User: The target is the TfoX N-terminal domain-containing protein from Actinomyces.

Target sequence: MATTARTAERLARLLGPGARTRPMMGEYVLYWRDRVVGGLYDERLLLKDVAAVREAAPDAPLEEPYPGARPLRRLPLPDDEHSAGALVELLEAAWDQVPPPQRRCGKRDRGPRWSR

Starting nanobody, numbered sequentially: QVQLQESGGGLVQAGESLRLSCAASGGTSSINIMGWFRQAPGKEREFVASINRQGNPRYAMDFVKGRFTISRDNSKNTLYLQMNSLKPEDTAVYYCAAIPLEDLRDFYEPKMYWGQGTQVTVSS

Here is the predicted structure of the unmutated complex.
Amino acid sequence: MATTARTAERLARLLGPGARTRPMMGEYVLYWRDRVVGGLYDERLLLKDVAAVREAAPDAPLEEPYPGARPLRRLPLPDDEHSAGALVELLEAAWDQVPPPQRRCGKRDRGPRWSR
Amino acid sequence: QVQLQESGGGLVQAGESLRLSCAASGGTSSINIMGWFRQAPGKEREFVASINRQGNPRYAMDFVKGRFTISRDNSKNTLYLQMNSLKPEDTAVYYCAAIPLEDLRDFYEPKMYWGQGTQVTVSS
């Protein structure tokens, strides 16, 4: 199964203006304050396994977003302002532990315009 | 580096089948995920299906499930989309896309390589 746009839009709304999702092959990359912190894969919220995430959710399972990819920590999708606020605090704690965006060398074919 | 070439589009009547192909060249040993998207006139491009190197498919929500089958042949570096029971609403330009493994492991601005598209037109 892929991830629906509805799930991605709801997550971004709950997390507020620091969050952005970007579609990728039927799944979504999650950005917090312009850094990739994880994504939505098969309706699962998966975060990069950085120290802040391991400390906040030591029992969260490691799951591959797809076979062969680096495992990420699975966390519950927030469903209200309280759980969203807790996730925001976690993302703030993790933010300086994930690298900033990088430009890639060489030409990239961006293709036709994406839908958001 | 990766270049993608779609083929197999055309004009068909409702209820008929088509098989789209996408040949990949240039640095293809690193490709992890390939997929199909489509864009109908006046609409945004939408995800159809993807498949990883191990052959595990993912499909967009149920509107295409059961009629479309994605597959790939790693020995030929070719992606396929079998489209059965075609309907006029399936009329679109179909695009092949690919993500190399290293861009996925990076997680920083995953880039997708795109083909030029192939037109599928389904008449009533």

All structures and binding outcomes here are computed predictions, not measurements.

Round one is Asn56→Ser + Ile99→Leu + Met112→Glu. Asn56 grazes target Pro67, Ile99 packs against target Met24 and Met25, and Met112 against target Met25 and Trp114. Is the variant predicted to bind less well than the start?

Advisor: No, better, so it becomes the reference. Ser56 has no lasting contact, Leu99 touches both methionines, and Glu112 joins it there while forming a salt bridge with target Arg22. That charge pairing may help, though no substitution is isolated.

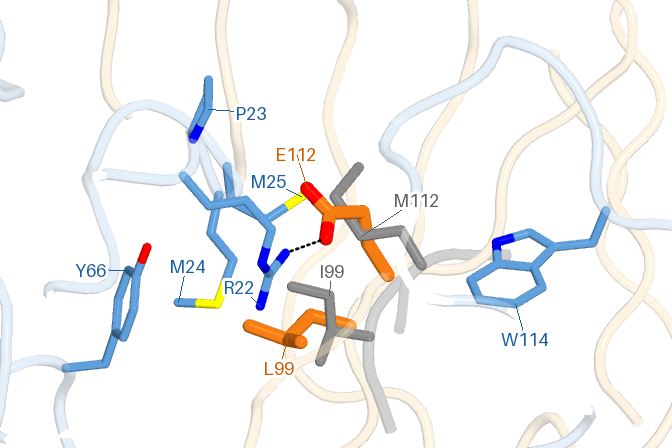
Met112→Glu and Ile99→Leu by target Arg22, Met24 and Met25, with old side chains gray, new ones orange and target residues blue. Each close-up shows one of several predicted models, with close polar atoms joined by dashes; the text goes by what most predictions agree on, which may be fewer bonds.

User: Asn52 brushes target Pro67, and Arg58 pairs with target Glu27. Tighter or looser predicted binding after Asn52→Asp + Arg58→Lys?

Advisor: Tighter, and both carry forward. Asp52 still brushes the proline, while Lys58 touches target Met1 and bridges to both Glu27 and Asp42, plausibly suiting this acidic patch.

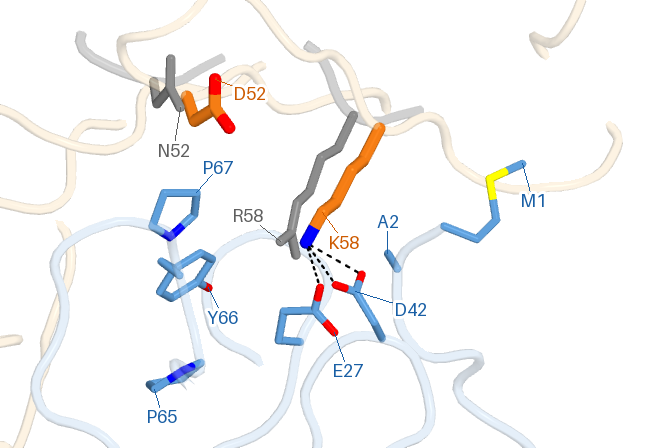
Arg58→Lys and Asn52→Asp near target Glu27, Asp42 and Pro67.

User: Tyr108 contacts target Lys48, Pro99 and Gln102, and Lys111 lies near target Arg104. True or false: Tyr108→Gln + Lys111→Glu is predicted to outperform the reference.

Advisor: True, making it the new reference. Gln108 keeps only the Pro99 contact, and Glu111 skims target Arg22 and Arg110. Relief of charge repulsion may outweigh the lost contacts.

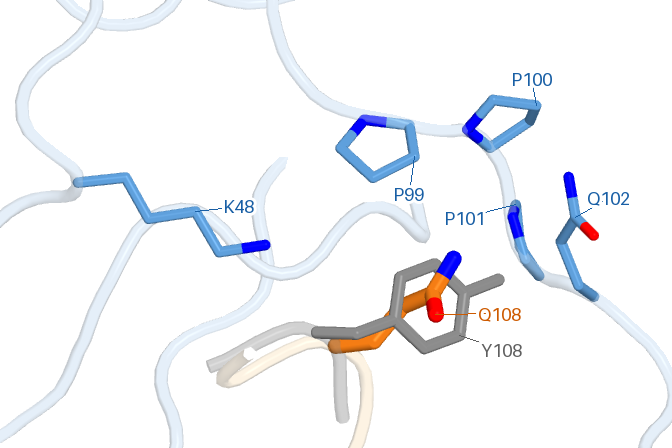
Tyr108→Gln near target Pro99 and Gln102.

User: Leu104 packs against target Tyr66 and Ala69, with a backbone hydrogen bond to Arg70. Phe107 rests on target Tyr41, Pro65 and Ala69. Does Leu104→Gly + Phe107→Ile weaken predicted binding?

Advisor: Yes, so the reference stays. Gly104 loses the packing and hydrogen bond, and Ile107 packs against target Pro65 and Tyr66 only. Reduced hydrophobic coverage is a likely cost.

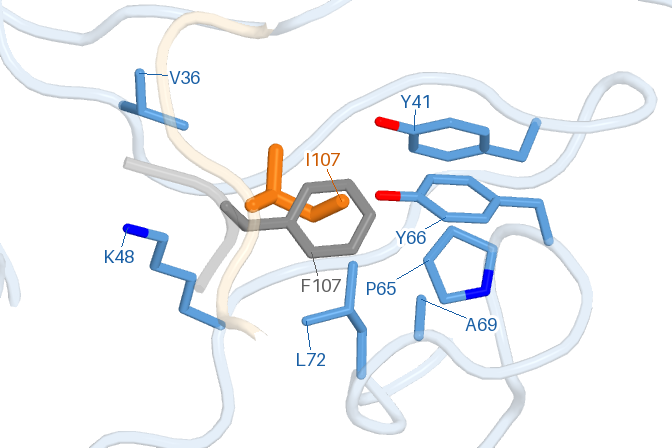
Phe107→Ile near target Tyr41, Pro65 and Tyr66.

User: Ile33 touches target Met25 and Tyr66, Ser50 target Met25, and Gln108 target Pro99. Imagine Ile33→Trp + Ser50→Phe + Gln108→Trp. How would predicted affinity compare?

Advisor: Far lower, with no reliable binding arrangement. Large rings may crowd target Met25, but the blame cannot be divided.

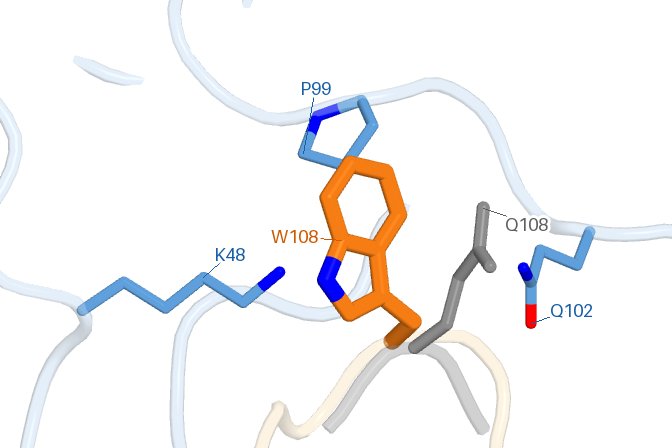
Gln108→Trp near target Lys48, Pro99 and Gln102.

User: Leu101 grazes target Gly68, and Tyr113 has no stable contact. Is Leu101→Ile + Tyr113→Leu expected to bind less well?

Advisor: No, about as well, and the reference stands. Both replacements remain peripheral, which probably explains the tolerance.

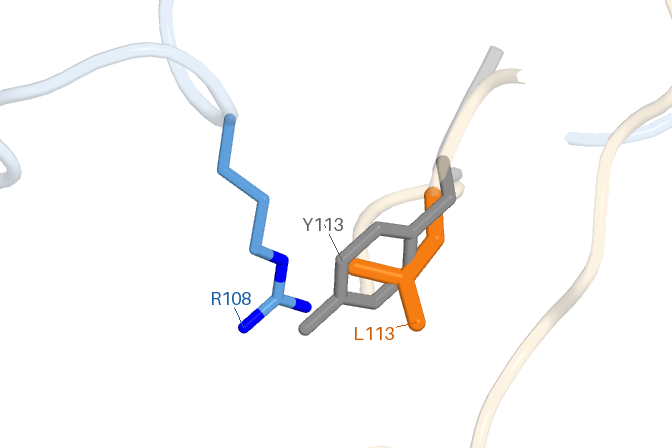
Tyr113→Leu near target Arg108.

User: Gly35 just reaches target Met25. Glu112 packs against target Met24 and Met25, hydrogen-bonding to the latter's backbone. Tighter or looser predicted binding after Gly35→Ser + Glu112→Tyr?

Advisor: Much looser, and no dependable complex emerges. Both add bulk beside target Met25, so either could obstruct it.

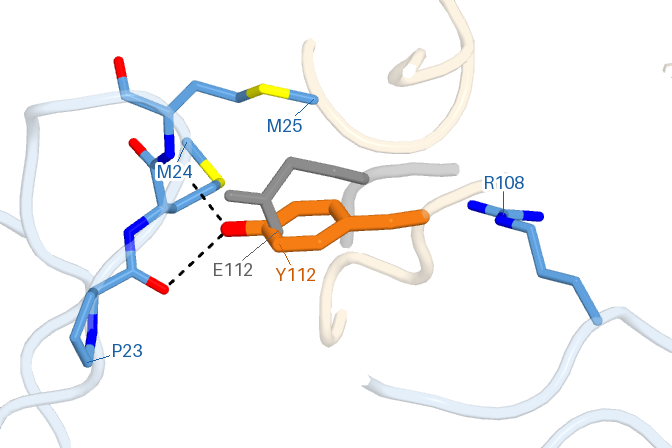
Glu112→Tyr near target Met24 and Met25.

User: Gly35 skims target Met25, Asp103 target Arg104, and Glu109 several target residues, including Arg22 and Tyr31. True or false: Gly35→Asn + Asp103→Tyr + Glu109→Asp is predicted to outperform the reference.

Advisor: False, it falls far behind. Yet Asn35 meets target Met25, Tyr103 engages target Met24 and Tyr41, and Asp109 bonds with target Arg22 and Tyr31. These gains don't explain the drop. Binder Ser50 and Glu112 lose interactions with target Met25, hinting that position 35 has little spare room.

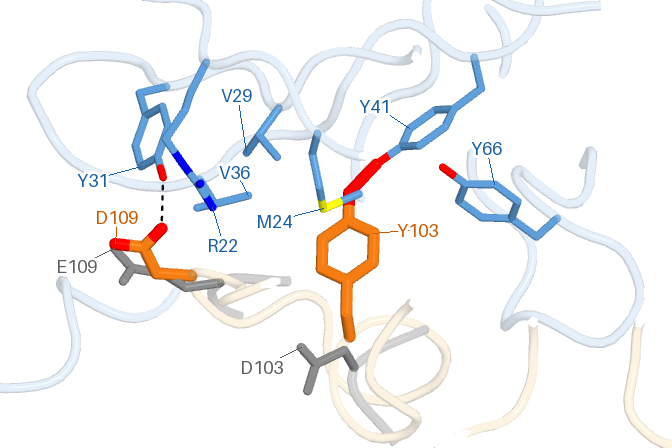
Glu109→Asp and Asp103→Tyr near target Arg22, Tyr31 and Tyr41.

User: Leu101 only brushes target Gly68. Does Leu101→Phe make a weaker predicted binder?

Advisor: No, binding is essentially unchanged, and the reference stays. The ring makes the same glancing contact, apparently finding no pocket.

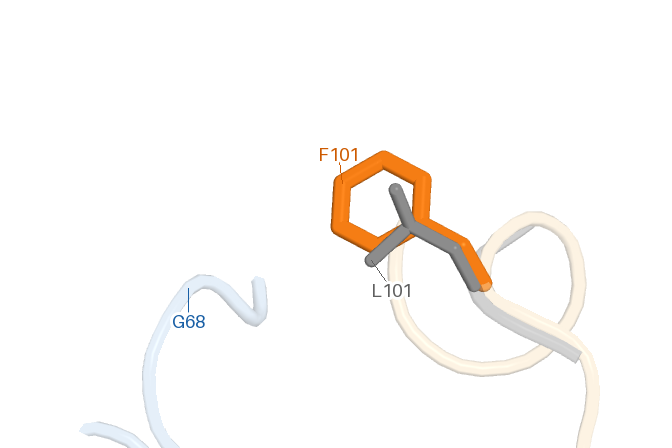
Leu101→Phe beside target Gly68.

User: Asn32 grazes target Pro67, and Leu99 lies against target Met24 and Tyr66. With Asn32→Lys + Leu99→Asn, how would predicted affinity compare?

Advisor: Far lower, with no trustworthy placement. A polar amide probably suits that hydrophobic surface poorly, although the lysine may contribute.

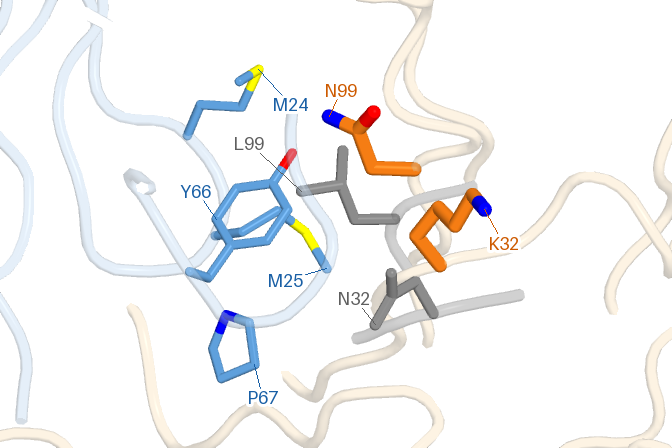
Leu99→Asn and Asn32→Lys near target Met24, Tyr66 and Pro67.

User: Leu99 contacts target Met24 and Tyr66, while Arg105 skims target Gly68 and Arg70. Is Leu99→Ile + Arg105→Asp expected to bind less well?

Advisor: Yes, less well. Ile99 trades target Tyr66 for Met25, and Asp105 hardly reaches target Arg70. Binder Leu104 and Phe107 lose backbone hydrogen bonds, suggesting that one or both substitutions unsettle the CDR3 loop.

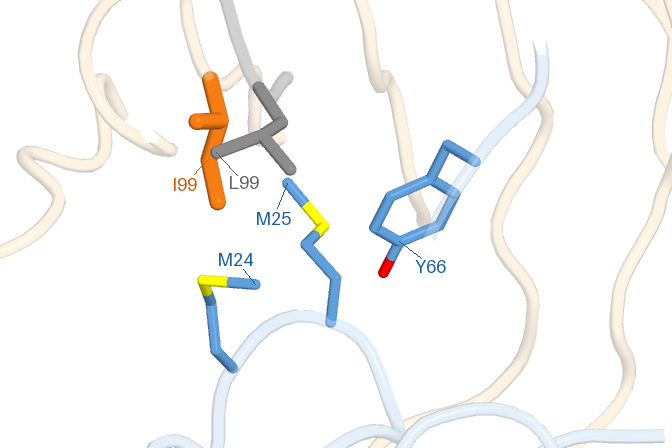
Leu99→Ile near target Met24, Met25 and Tyr66.

User: Tyr113 holds no persistent contact. Tighter or looser predicted binding after Tyr113→Asp?

Advisor: Neither, really, so it is not kept. Asp113 finds no steady partner either, so its charge seems to add nothing.

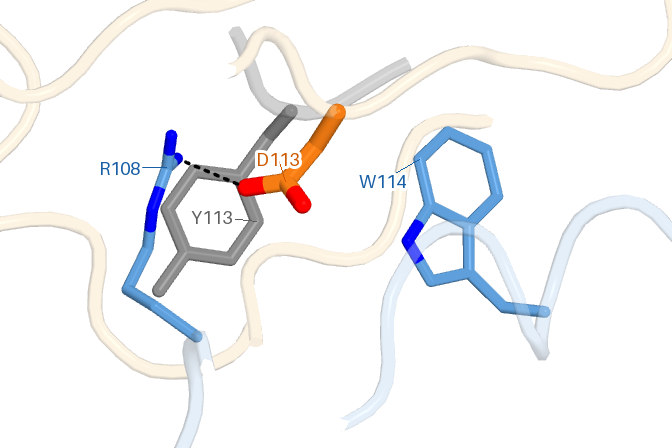
Tyr113→Asp near target Arg108 and Trp114.

User: Pro110 packs against target Met24 and Val29, and its backbone bonds to Arg22. Tyr113 remains unengaged. True or false: Pro110→Glu + Tyr113→Phe is predicted to outperform the reference.

Advisor: False, they roughly tie, and the reference holds. Glu110 only grazes target Arg22 and Met24, and Phe113 stays free. The binder shifts, and new contacts, such as its Phe107 against target Met24, may compensate.

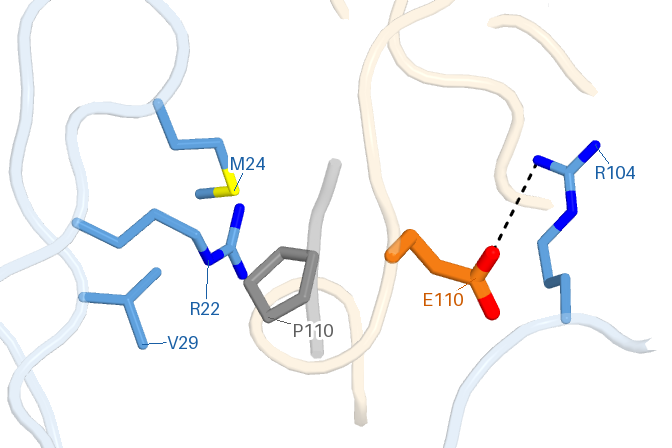
Pro110→Glu near target Arg22, Met24 and Val29.

User: Leu104 engages target Tyr66, Ala69 and Arg70, while Glu111 brushes target Arg22 and Arg110. Does Leu104→Gly + Glu111→Lys weaken predicted binding?

Advisor: Yes. The binder moves, Gly104 disengages, and Lys111 sits against the similarly charged target Arg104. Lost packing and repulsion could both matter.

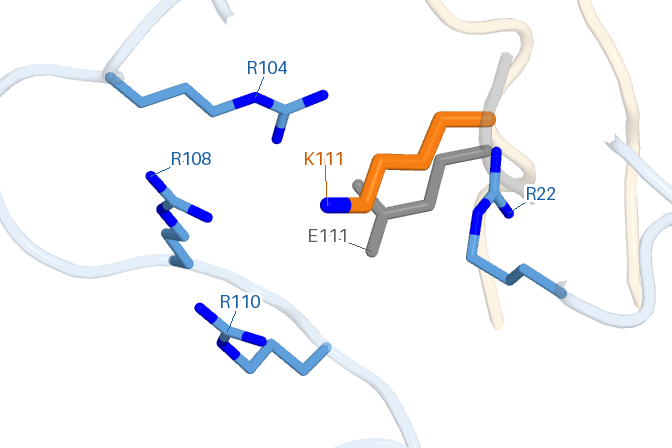
Glu111→Lys near target Arg104, Arg108 and Arg110.

User: Asn32 skims target Pro67, Glu112 holds target Met24 and Met25, and Tyr113 has no steady partner. Imagine Asn32→Trp + Glu112→Tyr + Tyr113→Glu. How would predicted affinity compare?

Advisor: Lower. Trp32 meets target Gly68, Tyr112 keeps the Met25 interactions but swaps Met24 for target Trp114, and Glu113 stays free. The binder shifts, its Leu99 and Leu104 losing some packing, perhaps to accommodate the rings.

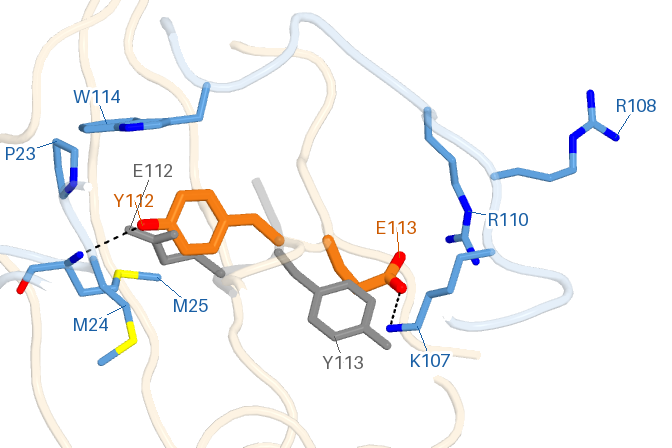
Glu112→Tyr and Tyr113→Glu near target Met24, Met25 and Trp114.

User: Lys58 touches target Met1 and pairs with Glu27 and Asp42. Is Lys58→Glu expected to bind less well?

Advisor: Yes, far less well, with no convincing complex. This lone substitution puts negative charge by two target acids, probably turning attraction into repulsion.

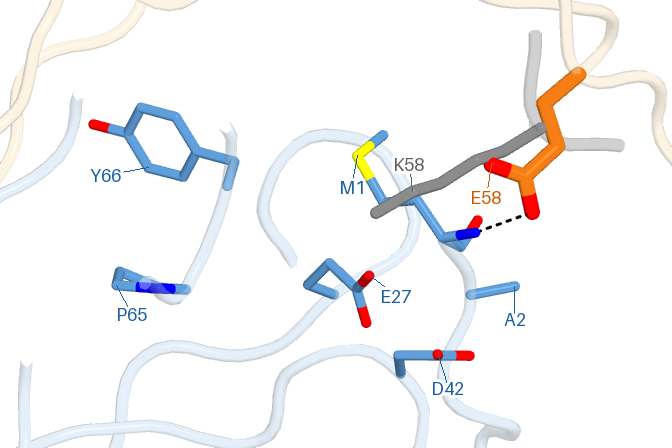
Lys58→Glu near target Glu27 and Asp42.

User: Ile33 packs against target Met25 and Tyr66. Tighter or looser predicted binding after Ile33→Val?

Advisor: Tighter, and it becomes the reference. Val33 keeps both contacts, binder Asp52 and Gln54 settle onto target Pro67, and binder Glu109 pairs with target Arg22. The smaller side chain may allow closer seating.

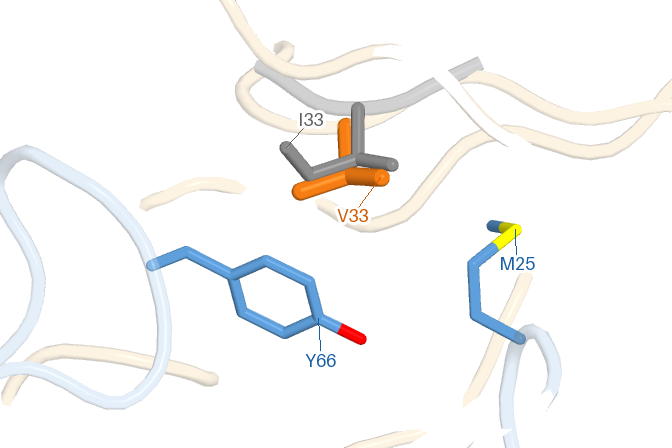
Ile33→Val beside target Met25 and Tyr66.

User: Ser50 touches target Met25, and Lys58 contacts target Met1, Glu27 and Asp42. True or false: Ser50→Ile + Lys58→Arg is predicted to outperform the reference.

Advisor: False, it does far worse. Ile50 still meets target Met25, but binder Phe47 no longer does, and Arg58 forms neither salt bridge. Arginine reached target Glu27 in the starting design, so crowding by Ile50 may share the blame.

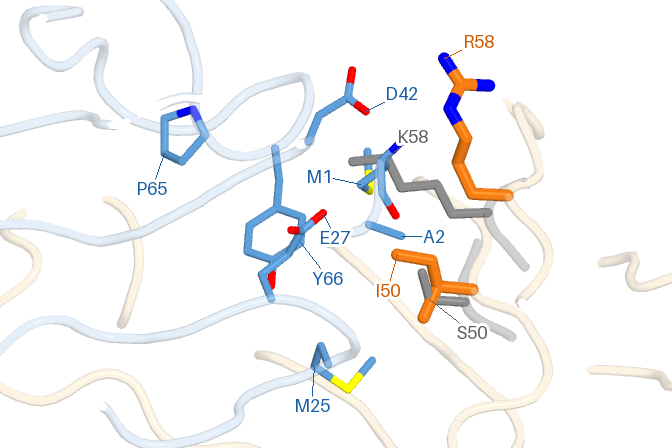
Lys58→Arg and Ser50→Ile near target Met25, Glu27 and Asp42.

User: Which design is best overall, and what does this target want?

Advisor: The reference from round seventeen has a confidently modelled interface and is predicted to bind far better than the start.

Its sequence: QVQLQESGGGLVQAGESLRLSCAASGGTSSINVMGWFRQAPGKEREFVASIDRQGSPKYAMDFVKGRFTISRDNSKNTLYLQMNSLKPEDTAVYYCAALPLEDLRDFQEPEEYWGQGTQVTVSS

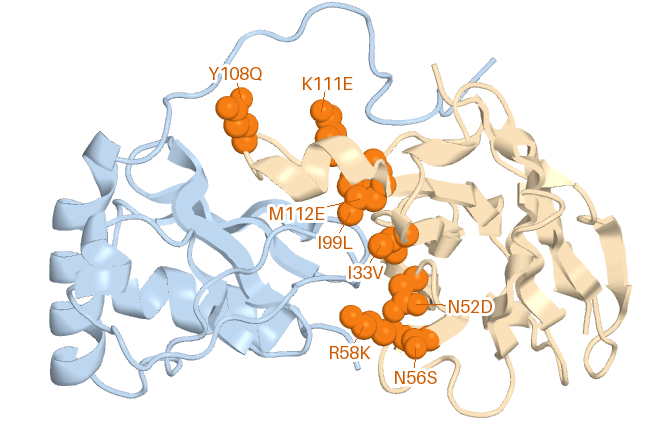
The final complex, target pale blue and binder pale orange, with side chains that differ from the start as orange spheres.

The predictions favor snug packing around target Met24, Met25 and Tyr66, using binder Val33, Phe37, Phe47, Leu99 and Glu112, with small residues at binder positions 35 and 50. Hydrophobic binder Leu104 and Phe107 cover the target surface around Pro65 to Leu72.

They also favor matched charges: binder Lys58 facing target Glu27 and Asp42, and binder Glu109 and Glu111 facing target Arg22, Arg104 and Arg110. Binder positions 101 and 113 appear tolerant.

The clearest thing to avoid is an acid at binder position 58. Evidence from combined substitutions also argues against crowding target Met25 and, in the binder, against a polar residue at 99, glycine at 104 or positive charge at 111.